Researcher: Which surface does the binder cover? The target is a Bacillota [ribosomal protein bS18]-alanine N-acetyltransferase: MKRGRLMADIIIAPMTSGQVEAVAAIEKECFSTPWSNKAFSDAVESELYAYITAIAGEDGTVAGYAGMQVVLDEAEITNIAVAAPYRKRGIAVKLLEGLEMICRKKNVKYLHLEVRESNTAARSLYGKMGFEIDGIRKSFYQKPTENAVLMTKVL

The starting binder is: MNEYIKELKKLFKELEELFKKQLKKSGLKDDEAQKFLEEFVKDLKEKLPEAMKEIDKEKDDEKKSKKLLREYRREFVRIFKESYQKFMKKVLE

Modeller: It covers a stretch of strands and loops. Binder helix 1 meets target loop residues E47 and L72, while helix 3 crosses V71 and the acidic D73, E74, E76 and D134. All structures here are models, so every binding effect is a prediction, not a measurement.

Researcher: In the binder, are L to I at position 11, L to F at 15 and R to H at 73 favourable?

Modeller: No, they are predicted to be highly unfavourable, with no reliable pose. L11 grazes target L72, L15 packs against it, and R73 forms salt bridges with target D73 and E74. Histidine, shorter and mostly neutral, probably cannot replace those.

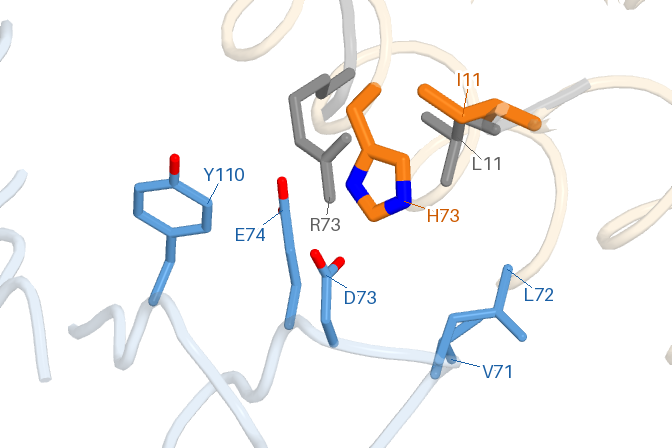
R to H at 73 and L to I at 11 near target L72, D73 and E74, with old side chains gray, new ones orange and target residues blue. The close-ups each come from a single predicted structure, whose polar contacts are dashed; only those that persist from model to model count as bonds in the text.

Researcher: What do R to S at position 73 and K to E at 81 do to affinity?

Modeller: They lower predicted affinity sharply, leaving the pose uncertain. Besides losing R73, this variant puts an acid where K81 pairs with target E76, which may cause repulsion.

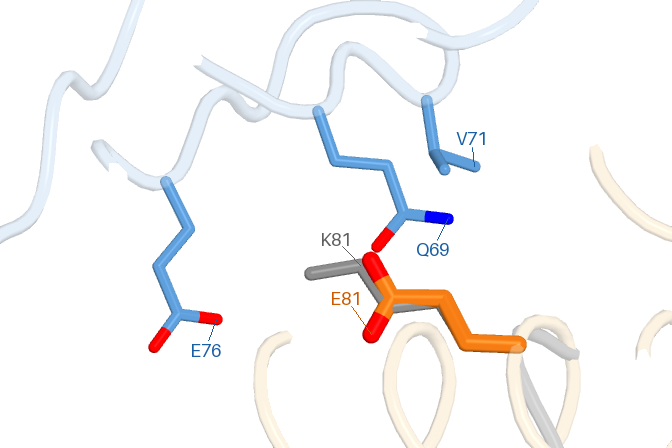
K to E at 81, overlaid on the earlier pose, with target Q69, V71 and E76.

Researcher: With R to Y at position 73 and Y to M at 84, should binding be worse than for the running best?

Modeller: Yes, far worse, with no dependable pose. Tyrosine offers no charge to target D73 and E74, and methionine removes the ring resting on target L48.

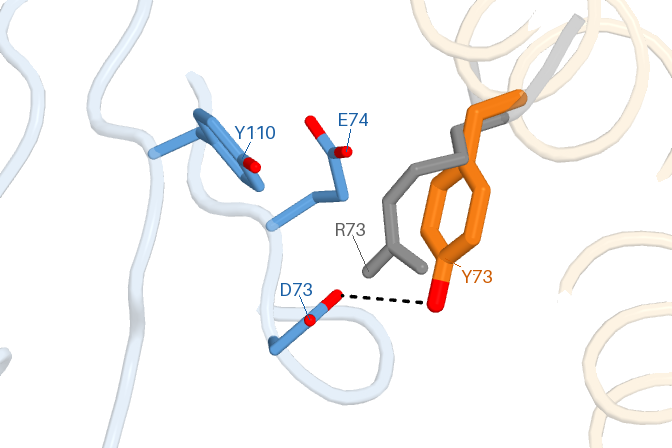
R to Y at 73 beside target D73, E74 and Y110.

Researcher: Do E to N at position 14, R to E at 70 and R to Y at 74 help?

Modeller: No, predicted binding weakens. N14 still packs against target L72, and Y74 hydrogen-bonds to target R137. But both arginines' salt bridges to target D134 vanish, and E70 sits near the like-charged target E74, plausibly adding to the cost.

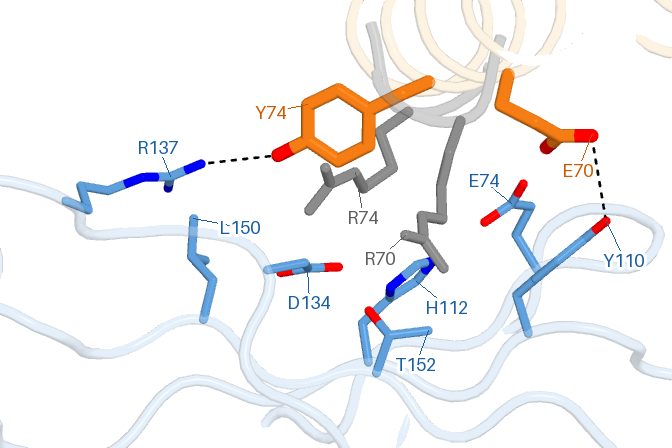
R to Y at 74 and R to E at 70 among target E74, H112, D134 and R137.

Researcher: How does affinity respond to R to E at both 73 and 74, with Y to F at 84?

Modeller: It is predicted to plunge, and no credible pose emerges. Reversing these charges opposite target D73, E74 and D134 likely matters more than losing the tyrosine hydroxyl.

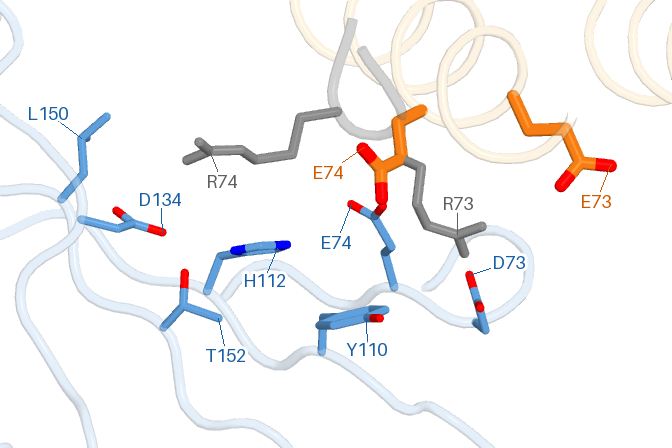
R to E at 73 and 74 facing target D73, E74 and D134.

Researcher: Should R to K at position 70, R to N at 73 and Y to L at 84 bind worse?

Modeller: Yes, much worse, and the placement is unresolved. Lysine keeps its charge, but asparagine cannot form R73's salt bridges, and leucine offers target L48 no ring.

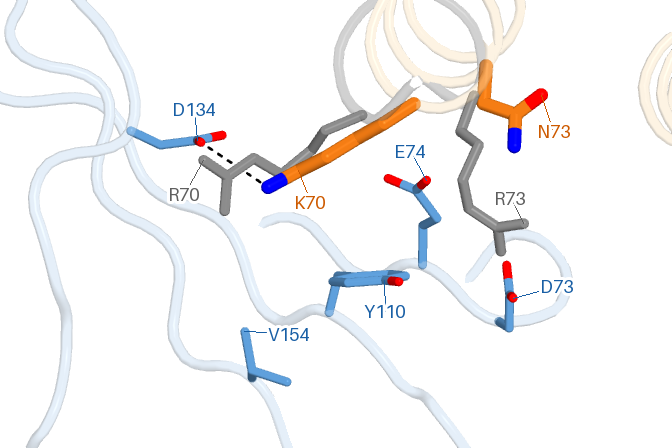
R to K at 70 and R to N at 73 near target D73, E74 and D134.

Researcher: Are K to L at position 66, R to L at 74 and K to V at 81 favourable?

Modeller: Yes, they are predicted favourable, and this becomes the running best. L74 gives up the salt bridge to target D134, keeps target H112 and adds L150, suggesting that this spot suits a hydrophobic side chain. V81 keeps target Q69 but loses V71 and E76. Binder R78 now pairs with target E76 and E114, despite the nearby positive R137. Position 66 makes no lasting contact either way, and no substitution can be credited alone.

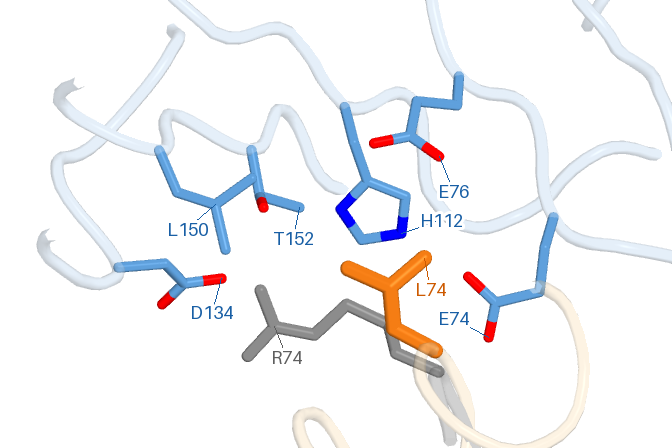
R to L at 74 beside target H112, D134 and L150.

Researcher: From there, what do E to K at position 7 and Y to W at 84 do to affinity?

Modeller: They lower it greatly in the prediction. Tryptophan keeps target L48 and adds S46 and Y49, while position 7 has no stable contact before or after. The contacts don't explain this drop.

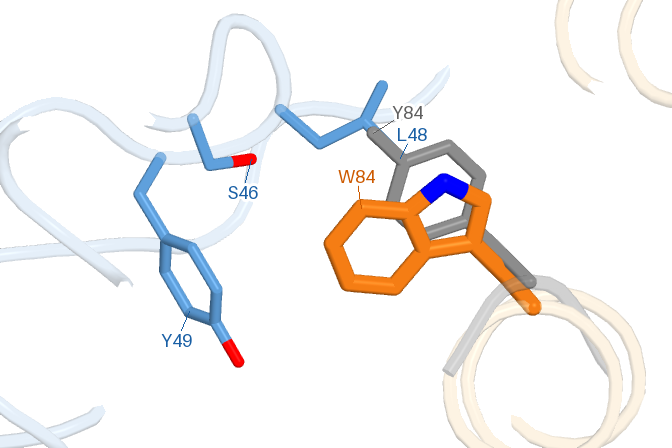
Y to W at 84 with target S46, L48 and Y49.

Researcher: Should F to M at position 80 and Y to I at 84 bind worse than the running best?

Modeller: Yes, far worse, without a trustworthy pose. The original rings cover target V71 and L48, and these smaller replacements may fit that hydrophobic patch poorly.

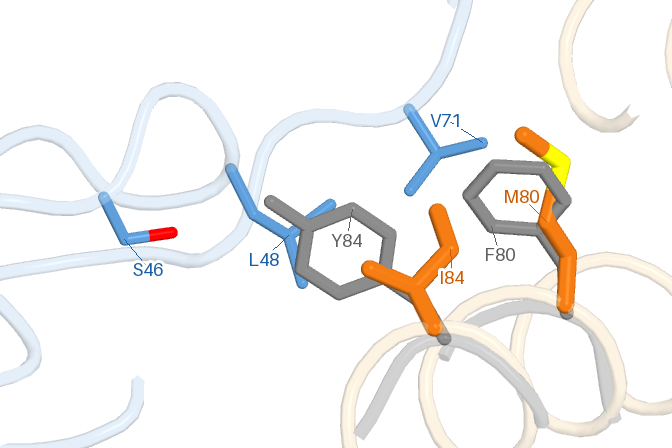
Y to I at 84 and F to M at 80, overlaid on the earlier pose, with target L48 and V71.

Researcher: Are R to Y at position 70 and L to N at 74 beneficial?

Modeller: No, the predicted loss is large. Y70 keeps target Y110 and adds V154 but loses the D134 salt bridge. N74 keeps target H112 but loses L150. New packing elsewhere, including binder Q22 on target L48, apparently cannot compensate.

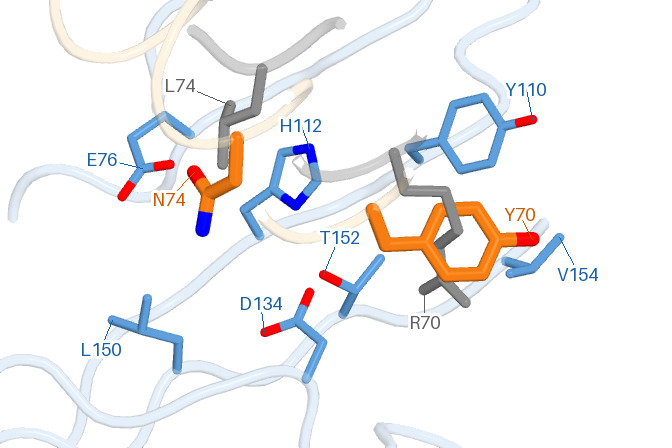
L to N at 74 and R to Y at 70 near target Y110, H112, D134 and L150.

Researcher: What happens to affinity with L to F at position 15, L to N at 74 and R to D at 78?

Modeller: Computed affinity falls steeply, with no convincing pose. Aspartate would face target E76 and E114, formerly R78's partners, and both leucines' packing is altered too.

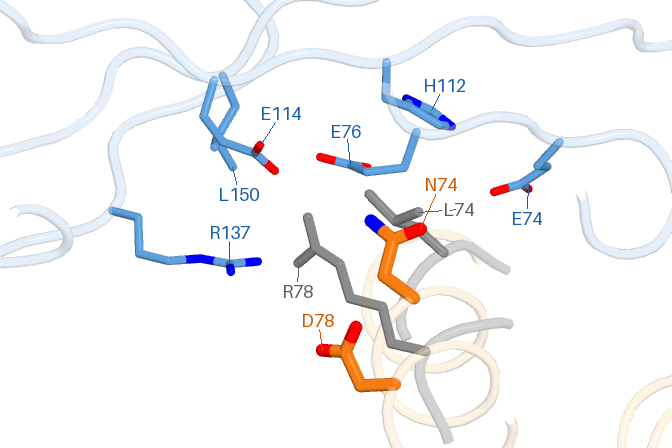
R to D at 78 and L to N at 74 among target E76, H112, E114 and L150.

Researcher: Should L to V at position 15 and L to P at 18 bind worse?

Modeller: Yes, much worse, and the pose is indeterminate. Both leucines press on target L72. Valine has less reach, and proline may disrupt helix 1.

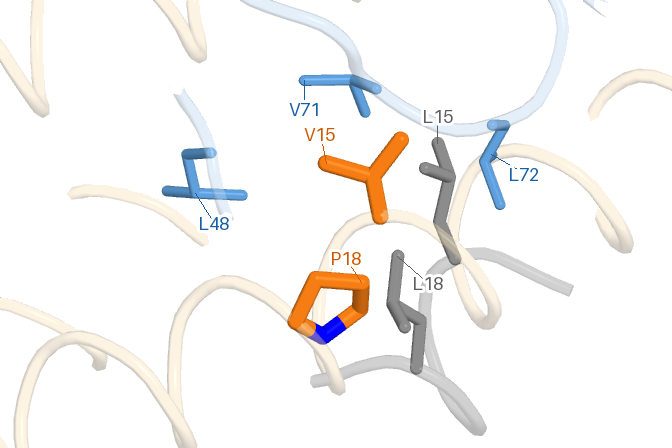
L to V at 15 and L to P at 18 near target V71 and L72.

Researcher: Are L to F at position 15 and R to N at 78 favourable?

Modeller: No, they are predicted to be very unfavourable, with no settled pose. Phenylalanine may crowd target L72, and neutral asparagine cannot replace the salt bridges to target E76 and E114.

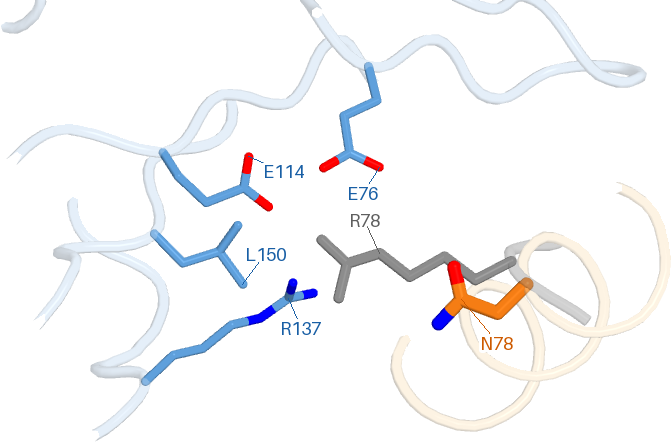
R to N at 78 beside target E76, E114 and R137.

Researcher: How do L to Q at position 18, R to E at 70 and R to V at 78 affect affinity?

Modeller: Expected affinity drops heavily, and the pose is doubtful. Likely causes are a polar residue against target L72 and the loss of arginines pairing with target D134, E76 and E114.

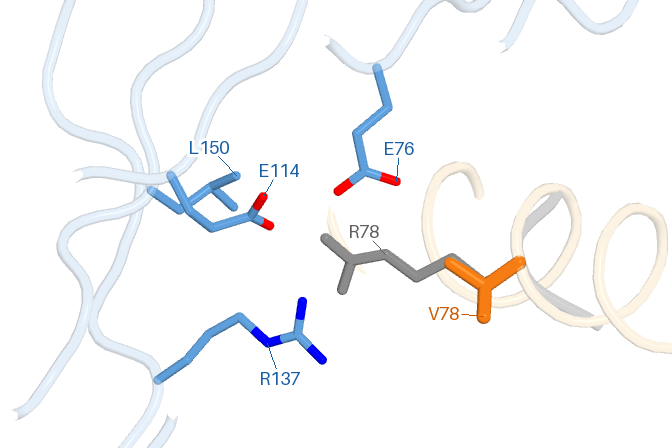
R to V at 78, overlaid on the earlier pose, with target E76, E114 and R137.

Researcher: Should L to V at position 18 and Y to M at 84 bind worse than the running best?

Modeller: Yes, far worse, with no reliable placement. Both stay nonpolar but shrink, perhaps loosening the packing on target L72 and L48.

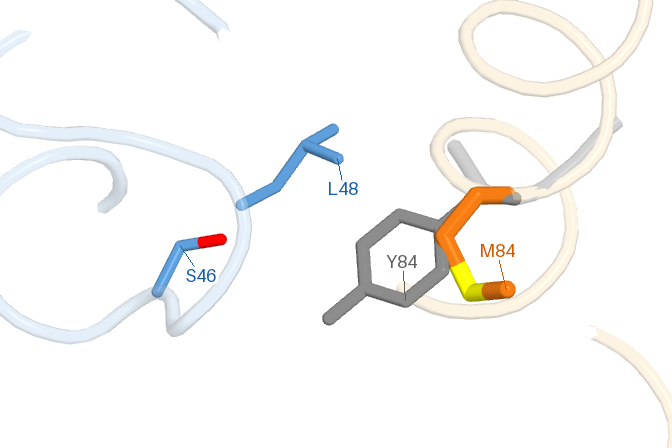
Y to M at 84, overlaid on the earlier pose, with target S46 and L48.

Researcher: Do E to D at position 14 and R to K at 70 help?

Modeller: No, they are predicted to be unfavourable. Either acid merely brushes target L72. R70 packs against target Y110 and pairs with D134, whereas K70 only grazes these and V154. Charge alone seems insufficient, so arginine's reach may matter.

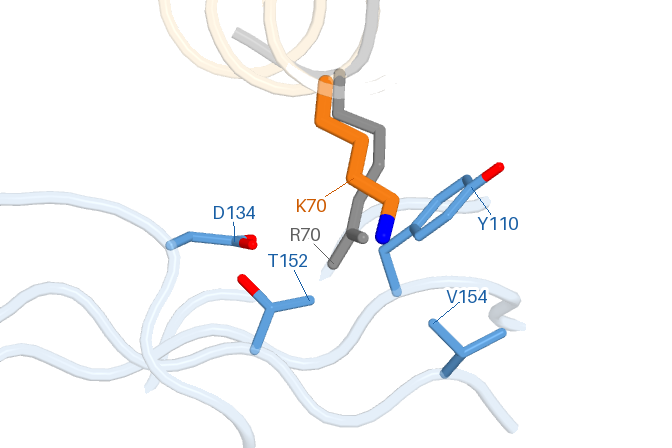
R to K at 70 near target Y110, D134 and V154.

Researcher: What do L to Y at position 18 and Q to H at 85 do to affinity?

Modeller: They raise predicted affinity, and both are kept. Y18 covers target V71 as well as L72, and H85 packs against target Y49, where glutamine made a hydrogen bond. Broader ring packing could explain the gain, though neither substitution is isolated.

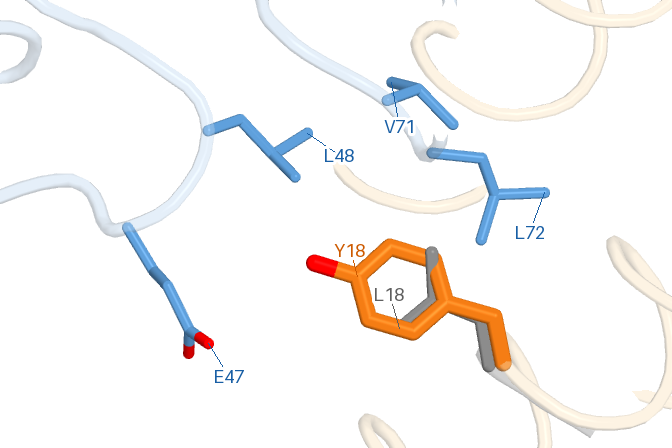
L to Y at 18 beside target V71 and L72.

Researcher: Which design is best overall?

Modeller: That last variant, carrying Y18, L66, L74, V81 and H85. It is predicted to bind far better than the start, with a confidently modelled interface: MNEYIKELKKLFKELEEYFKKQLKKSGLKDDEAQKFLEEFVKDLKEKLPEAMKEIDKEKDDEKKSLKLLREYRLEFVRIFVESYHKFMKKVLE

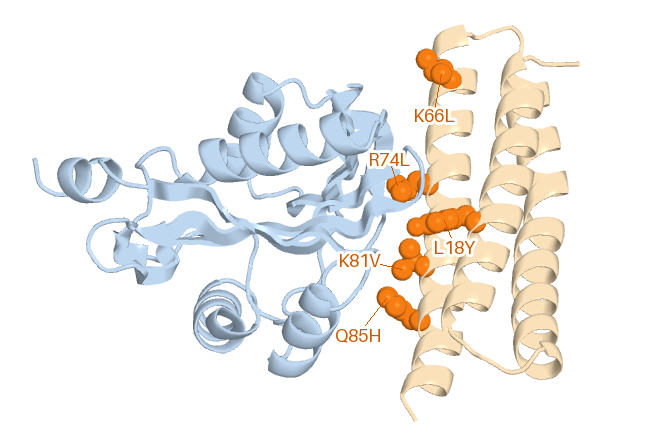
The final complex, with the target pale blue, the binder pale orange and side chains differing from the start as orange spheres.

Researcher: So what does this target want from a binder?

Modeller: The predictions favor arginines opposite its acids: binder R70 for target D134, R73 for D73 and E74, and R78 for E76 and E114. Binder K25 also pairs with target E47.

They favor close packing elsewhere: binder L15 and Y18 on target L72, V77 and F80 on V71, Y84 on L48, L74 on H112 and L150, V81 on Q69, and H85 on Y49.

They argue against acids facing the acidic patch, replacing those arginines, smaller residues or proline at 18, asparagine at 74, and changing L15 or Y84, even for larger side chains. Since substitutions always come in groups, each preference remains an inference.